# Substitutions in a minibinder against a Fluviicola ABC transporter ATPase

The target was an ABC transporter ATPase from Fluviicola.

Target sequence: MIPFEELPDNARLWSYQSDRKLTATEKSWIEEILPPFLAEWAAHGAKLNAYGAVLGDYHVVLAVNEDQANASGCSIDSSVRFIKQLEKELNVSFFNRLKMLVDNGQDVFFTSYSELDQLPPDTLVYNNMVMSVGEWKNSWKVPVSSLLNNH

Starting binder: FTQAFLDYLFRLFLDIEYKLRPDVPPGQLQEATAEKLRQYLRDDGFTEAQVDEIVADALRRMQ

Predicted starting complex, target first:
Amino acid sequence: MIPFEELPDNARLWSYQSDRKLTATEKSWIEEILPPFLAEWAAHGAKLNAYGAVLGDYHVVLAVNEDQANASGCSIDSSVRFIKQLEKELNVSFFNRLKMLVDNGQDVFFTSYSELDQLPPDTLVYNNMVMSVGEWKNSWKVPVSSLLNNH
Amino acid sequence: FTQAFLDYLFRLFLDIEYKLRPDVPPGQLQEATAEKLRQYLRDDGFTEAQVDEIVADALRRMQ
Repeated sequence: MIPFEELPDNARLWSYQSDRKLTATEKSWIEEILPPFLAEWAAHGAKLNAYGAVLGDYHVVLAVNEDQANASGCSIDSSVRFIKQLEKELNVSFFNRLKMLVDNGQDVFFTSYSELDQLPPDTLVYNNMVMSVGEWKNSWKVPVSSLLNNH
Repeated sequence: FTQAFLDYLFRLFLDIEYKLRPDVPPGQLQEATAEKLRQYLRDDGFTEAQVDEIVADALRRMQ
């Protein structure tokens, strides 16, 4: 597994958010099965320079730095199958559209879309739509006020 | 719902479809995304007329 610090900003990244808090046991299990997956994660017969981690209690992050083995449906398919394996084993969803995860500086908790405008405007909302390490560094959490504006 | 919020919702739903179906052409993802958004809005209590308008607006913005 490549260290996160060695990934360039243009490395691809996927952020997967669970629909419930993961237990310490569940996080340890994910961390145990990540290295074998990362070692086998390949595109067009080339292994990916890949990173994976459980971040906090809700997120699994995958990232790759690959030059010529870019963007095959096969490599993306294998990462989706890995996440779906996690869903089955842990009885969770990483693809729930109904739950927003927010951070108010003290707690991380779920809210609904209809309640976002009731939160303090500096409350951070997790942005799982980031697609690169650079985007993750800059935009993985955004103020709720930025989502309620027309830009 | 503000326009910014509707844009955020559509992008969030689209991101989920993109991750679930990486081999599906983008146009088909937009249709699947629209259907998921329709279901969410119905469950939240919007009328069919409101749902139709919101989804049509979202699809126009996606081109």

Every structure here was predicted, and every verdict on binding came from scoring those modelled interfaces, with nothing measured.

## Mutant 1

The first mutant had phenylalanine in place of Leu12, in the binder's first helix. Its parent, the starting design, could not be placed reliably on the target, so the leucine had no assignable contacts. Predicted affinity decreased, and the leucine was kept. The mutant's placement was also uncertain, leaving no structural explanation for the cost of the larger ring.

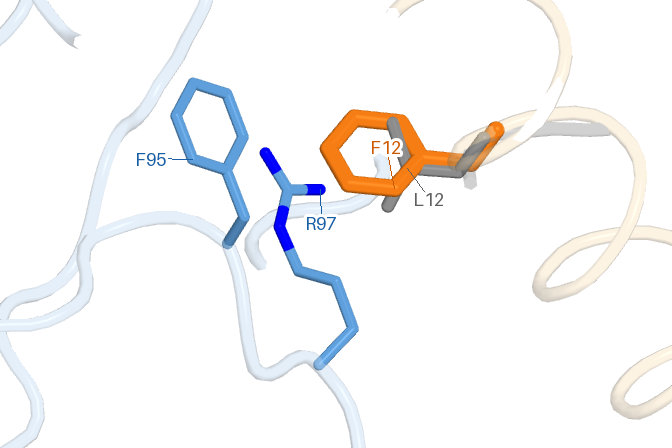
Phenylalanine (orange) in place of Leu12 (gray), with target Phe95 and Arg97 (blue) and the parent laid onto the mutant's pose. The close-ups each come from a single predicted structure, whose polar contacts are dashed; the discussion ignores those that don't recur across predictions.

## Mutant 2

Phenylalanine in place of Leu12 was next paired with tyrosine in place of Leu20, farther along the same helix. Neither leucine had known partners on the target. The pair was inferior by the score and was dropped. No dependable binding mode emerged, and all that could be said was that the added tyrosine had not rescued the phenylalanine.

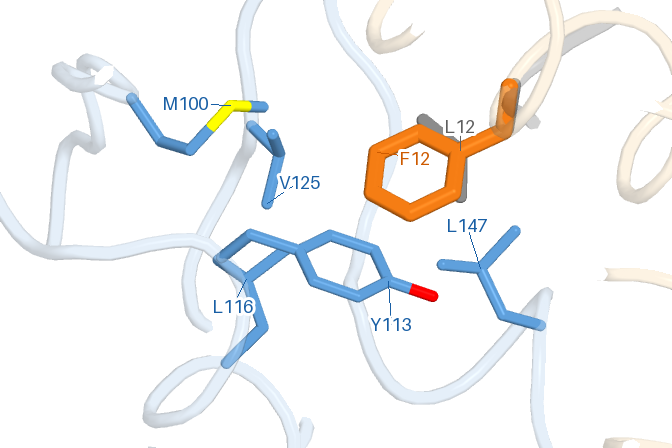
Phenylalanine in place of Leu12, with target Met100, Tyr113, Leu116, Val125 and Leu147 and the parent overlaid on the mutant's pose.

## Mutant 3

Tryptophan in place of Ile16 and asparagine in place of Lys19 altered two first-helix residues whose contacts were undefined. Together they were predicted to weaken binding, so the parent stood. One added considerable bulk, while the other exchanged a positive charge for a poorer helix former. Either might have mattered, but the model was too uncertain to say.

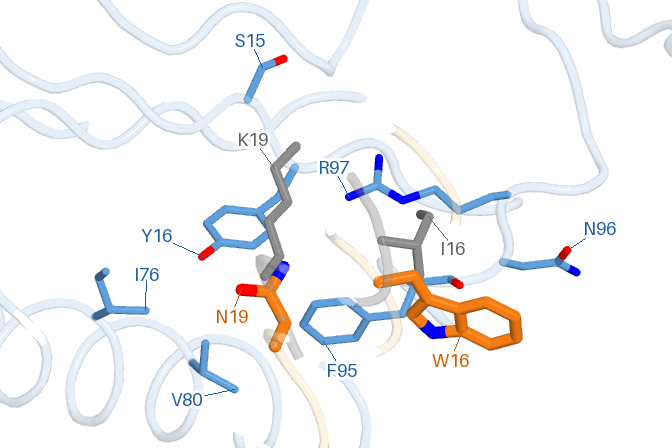
Tryptophan in place of Ile16 and asparagine in place of Lys19, with target residues including Ile76, Val80, Phe95 and Arg97.

## Mutant 4

In the binder's N-terminal loop, methionine went in place of Thr2, which had no established contacts. This was predicted to destabilize the complex, and threonine stayed. The mutant found no convincing position on the target. A threonine just ahead of a helix can cap it through its hydroxyl, which methionine lacks, although that explanation rested on general chemistry alone.

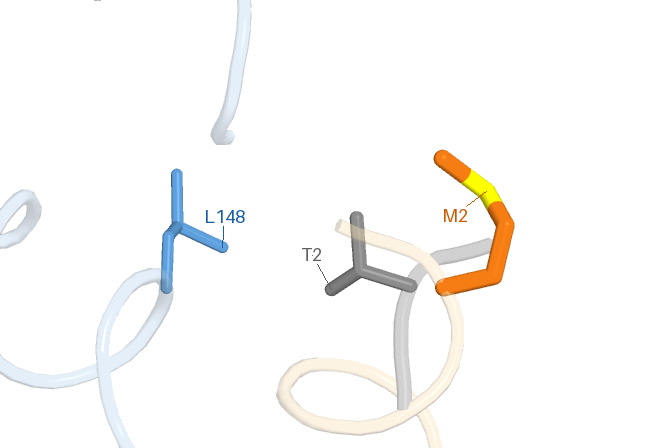
Methionine in place of Thr2, with target Leu148.

## Mutant 5

This mutant combined serine in place of Ala4 with phenylalanine in place of Asp15, both first-helix positions with unresolved partners. Predicted affinity fell, and neither was retained. With the complex still ill defined, a new hydroxyl near the start of the helix could not be separated from the exchange of an acid for an aromatic ring.

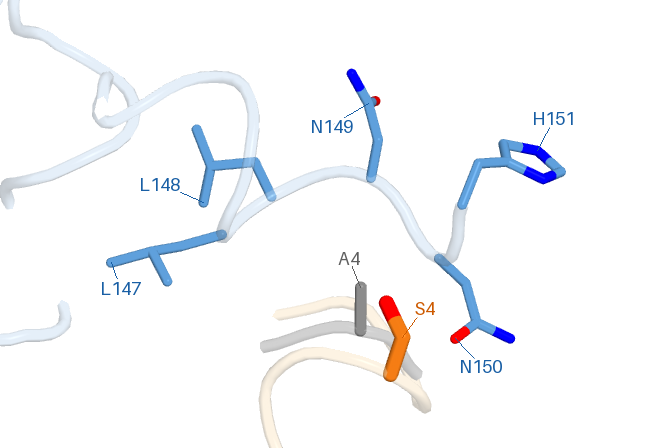
Serine in place of Ala4, with target residues Leu147 through His151.

## Mutant 6

Valine in place of Ile16 came with threonine in place of Tyr18, shrinking two first-helix side chains whose contacts were unknown. Predicted affinity was essentially unchanged, and the starting design remained the parent.

This model could, however, be interpreted. The binder's Val16 lay against target Phe95 and Arg97, a reasonable setting for a small hydrophobic group, while Thr18 made no consistent contact. A better-defined pose was evidently not enough to raise the score.

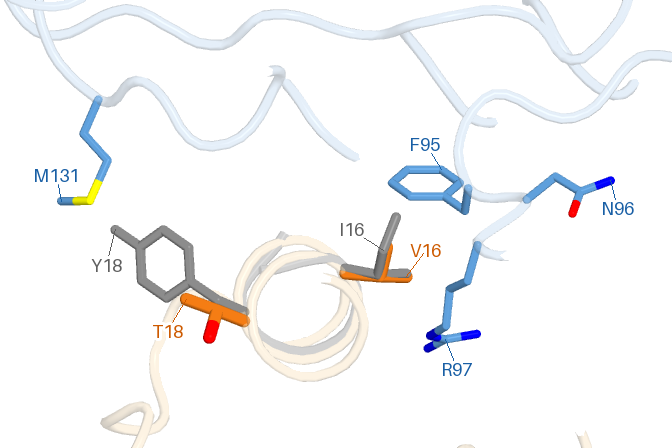
Valine in place of Ile16 and threonine in place of Tyr18, with target Phe95, Asn96, Arg97 and Met131.

## Mutant 7

Valine in place of Asp15 was tested alone, again with no contacts to assign to the aspartate. The mutant was inferior by the score and was set aside. Its placement was unreliable, but the penalty this time belonged to position 15. Loss of the negative charge was a plausible cause, and would also have fitted mutant 5.

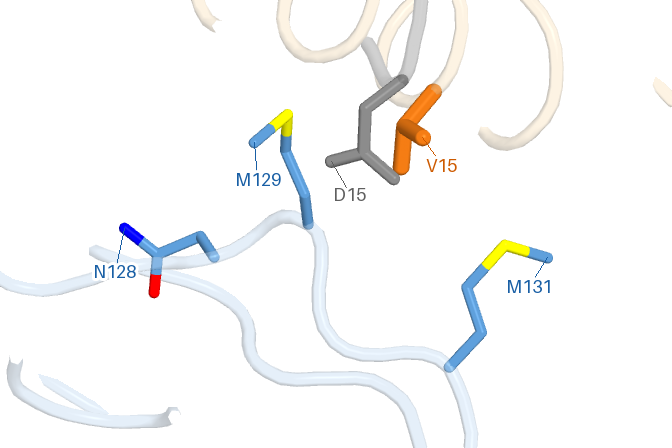
Valine in place of Asp15, with target Asn128, Met129 and Met131.

## Mutant 8

The first helix received aspartate in place of both Phe13 and Glu17, neither of which had identifiable target partners. The substitutions were predicted to weaken binding and went no further. There was no trustworthy interface to inspect. Aspartate is a poor helix former, so two more of them may have unsettled the binder itself.

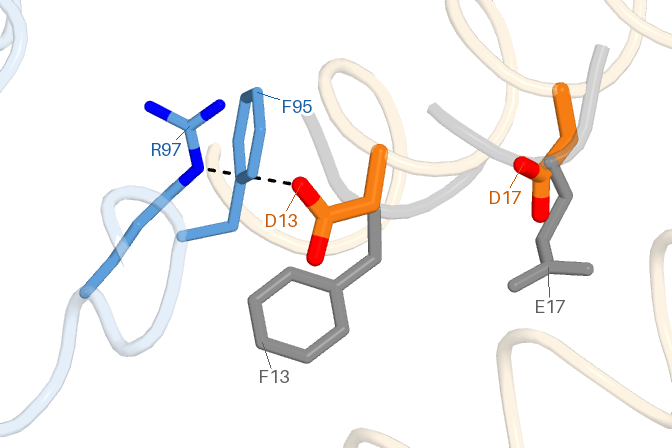
Aspartate in place of Phe13 and Glu17, with target Phe95 and Arg97 and the parent superimposed on the mutant's pose.

## Mutant 9

Arginine in place of Phe13 changed the same aromatic residue on its own, its contacts still unknown. Predicted affinity decreased, leaving the parent as it was, and the docking remained ambiguous. Charges of both signs had now appeared here in inferior mutants, suggesting a preference for a hydrophobic side chain, though only arginine had been tested alone.

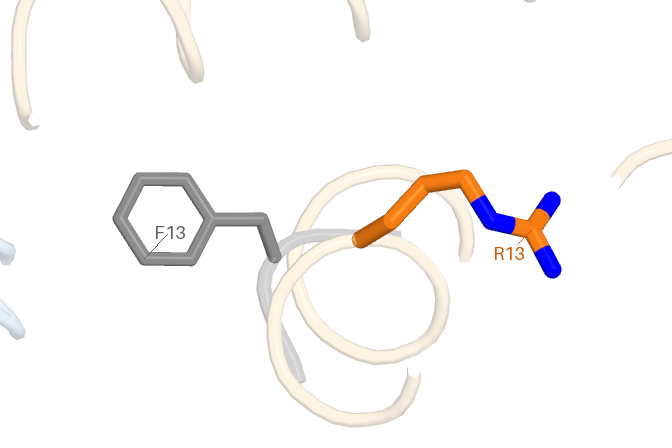
Arginine in place of Phe13, with the parent laid onto the mutant's pose and no target residue near enough to draw.

## Mutant 10

Alanine in place of Phe5 removed a ring, with no defined partners, from the beginning of the first helix. The mutant was level with the parent by the score, and phenylalanine was retained. Since neither design had a settled orientation, the tie said little about what the ring could contribute to a well-formed interface.

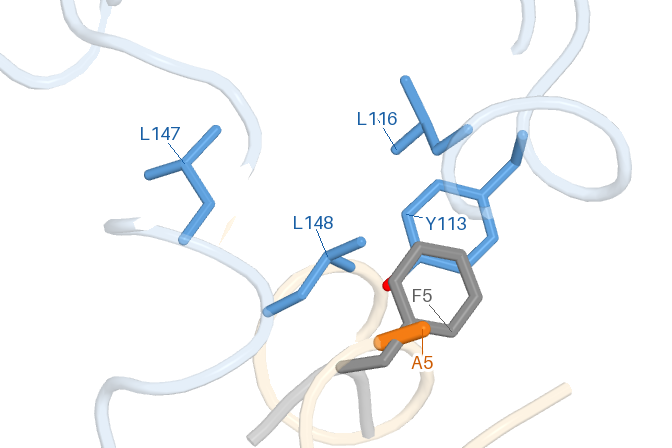
Alanine in place of Phe5, with target Tyr113, Leu116, Leu147 and Leu148.

## Mutant 11

Glutamate in place of Leu9 accompanied phenylalanine in place of Leu20. What these first-helix leucines touched in the parent was unresolved. The combination was predicted to destabilize the complex and was discarded. Putting a charge at a hydrophobic position could have been costly, but there was neither a credible pose nor a single substitution to test the idea.

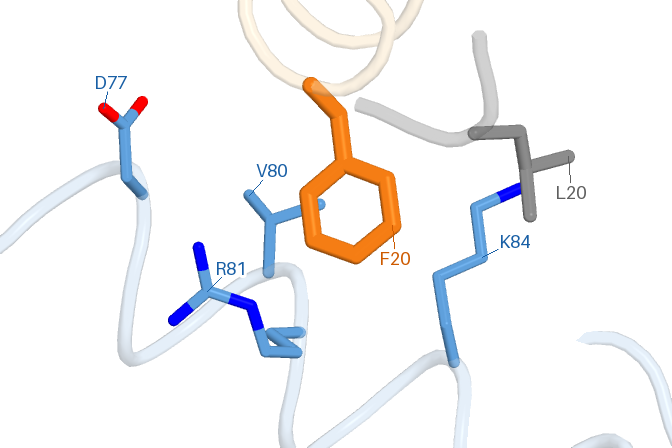
Phenylalanine in place of Leu20, with target Asp77, Val80, Arg81 and Lys84 and the parent overlaid on the mutant's pose.

## Mutant 12

Here the binder carried tyrosine in place of Phe5 and alanine in place of Asp15, both still without assignable contacts. Binding was predicted to weaken, so the parent was unchanged. The model offered no reliable geometry. Because alanine suits helices well, lost charge seemed the likelier common thread at position 15, although the tyrosine could also have contributed.

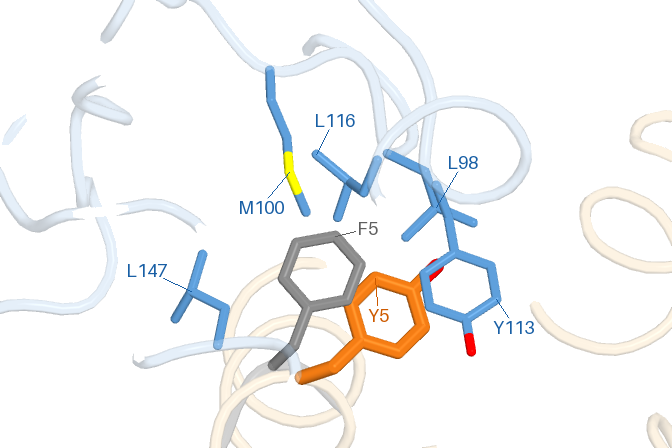
Tyrosine in place of Phe5, with target Leu98, Met100, Tyr113, Leu116 and Leu147 and the parent superimposed on the mutant's pose.

## Mutant 13

Glutamate in place of Tyr18 put an acid late in the first helix, where the tyrosine had no established partners. Predicted affinity increased greatly, and this mutant became the parent.

The binder now took up a well-defined position. Its Glu18 formed a salt bridge with target Arg12, hydrogen-bonded to target Trp14, and rested against that tryptophan and target Ile76. Glutamate appeared well matched to the patch, offering a carboxylate to the arginine and the indole, and methylene groups to the nonpolar surfaces. Threonine here had brought no gain in mutant 6, albeit alongside another substitution, which suggested that the acid mattered beyond simple removal of the ring.

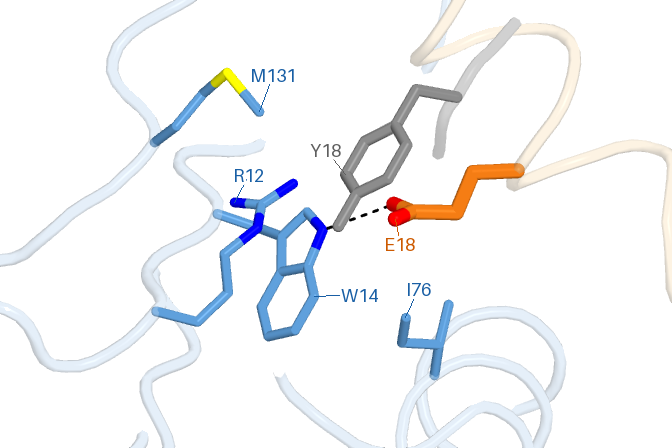
Glutamate in place of Tyr18, with target Arg12, Trp14, Ile76 and Met131.

## Mutant 14

The new parent received tyrosine in place of Arg11 and leucine in place of Glu18. From the first helix, Arg11 had made a salt bridge with target Glu135, hydrogen-bonded to the backbone of target Met129, and lain along target Met129 and Met131. Glu18 had engaged target Arg12, Trp14 and Ile76.

The mutant was far inferior by the score, and both charged residues were kept. The defined binding mode disappeared. Neither replacement could form a salt bridge, so losing charge pairing at two separate patches was the likely cause, though the share of each was unknown.

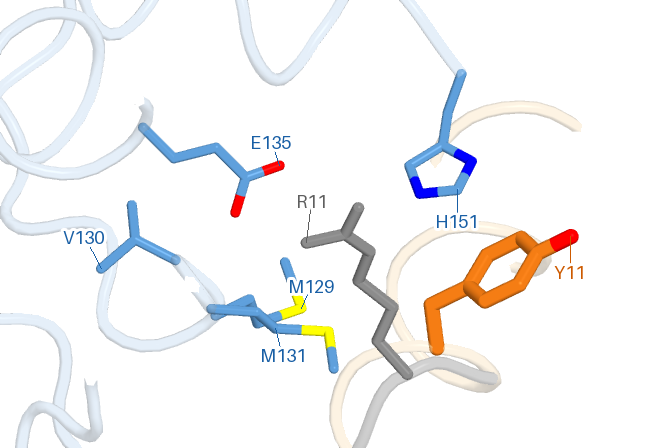
Tyrosine in place of Arg11, with target Met129, Val130, Met131, Glu135 and His151.

## Mutant 15

Proline in place of Tyr8 and glutamate in place of Asp15 both fell in the first helix. Tyr8 had hydrogen-bonded to the backbone of target Arg97 and packed against target Tyr113, Met129 and Leu147. Asp15 had formed a salt bridge with the same arginine and touched Met129. The pair was predicted to strengthen binding, and both were carried forward.

Pro8 still met target Tyr113 and Met129, giving up the hydrogen bond and the Leu147 contact. Glu15 preserved the salt bridge and now leaned on target Phe95 instead of Met129. Elsewhere, the binder's Thr2 gained a hydrogen bond to the backbone of target Leu147 and a contact with target Asn150, while its Ala4 moved from target Asn149 and Asn150 to Leu147. Its Glu18 lost the salt bridge to target Arg12.

Proline usually strains a helix, but its compact ring may have let the N-terminal end settle differently, while the longer acid could have reached the arginine from a shifted position. Neither substitution was tested alone, so the gain belonged to the pair.

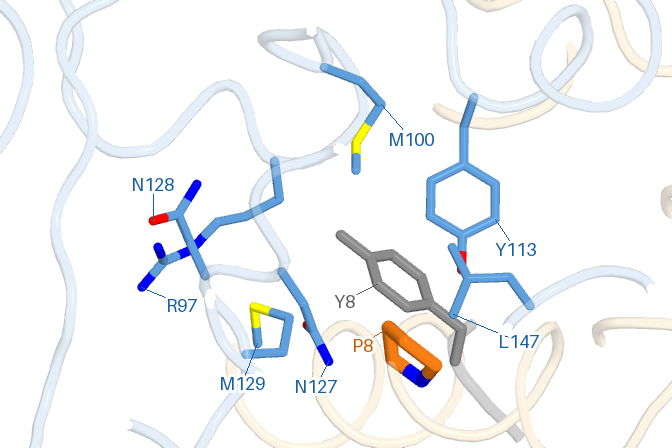
Proline in place of Tyr8, with target residues including Arg97, Tyr113, Met129 and Leu147.

## Mutant 16

Methionine went in place of Asp44, in the binder's second helix. The aspartate had nestled against target Leu98, Ser112 and Tyr113. Its backbone had hydrogen-bonded to target Ser112 and Ser114, and its side chain to the backbones of target Tyr113 and Ser114 and to the Ser114 hydroxyl.

The substitution was predicted to destabilize the complex severely and was rejected. The binder could no longer be placed with confidence. A short carboxylate is well suited to gathering neighbouring backbone amides and a hydroxyl at the start of a target helix, and the longer, nonpolar methionine probably dismantled that network.

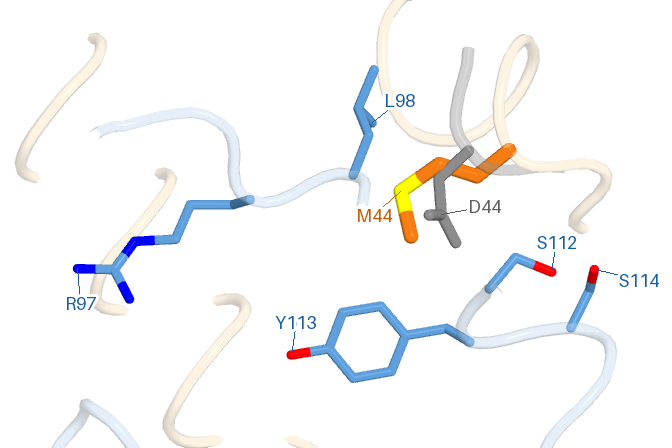
Methionine in place of Asp44, with target Arg97, Leu98, Ser112, Tyr113 and Ser114.

## The final design and the target's preferences

Mutant 15 was the best of the series, far superior to the starting design by the score and with a confidently predicted interface. It carried proline in place of Tyr8, glutamate in place of Asp15 and glutamate in place of Tyr18.

Final binder: FTQAFLDPLFRLFLEIEEKLRPDVPPGQLQEATAEKLRQYLRDDGFTEAQVDEIVADALRRMQ

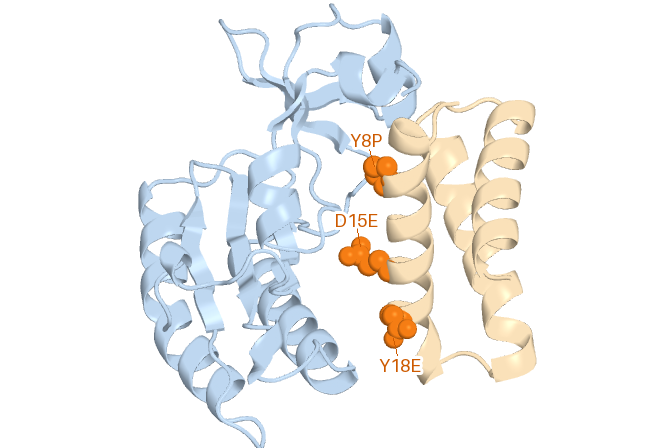
The whole final complex, with the target pale blue, the binder pale orange and the side chains that differ from the start as orange spheres.

The predictions favored a nonpolar binder surface around target Tyr113, supplied by Phe5, Pro8, Leu9 and the loop residue Phe46, with the binder's Leu12 against target Arg97 and Leu98. At the binder's N-terminus, Thr2, Ala4 and Phe5 held the target's Leu147 to Asn150 stretch through packing and hydrogen bonds to the Leu147 backbone.

Around that surface they favored specific polar partners: aspartate at binder position 44 for target Ser112 to Ser114, arginine at 11 for target Glu135 and the Met129 backbone, and an acid at 15 for target Arg97. Glutamate at 18 gave the largest predicted gain, yet it was not among the final interface's main contacts, so its salt bridge alone did not explain its value.

The predictions argued against methionine at binder positions 2 and 44, phenylalanine at 12, arginine at 13, nonpolar residues at 15, and removing the charges at 11 and 18 together. Of these warnings, the best supported concerned Asp44 and the Arg11 and Glu18 pair, since the others came from comparisons between uncertain poses.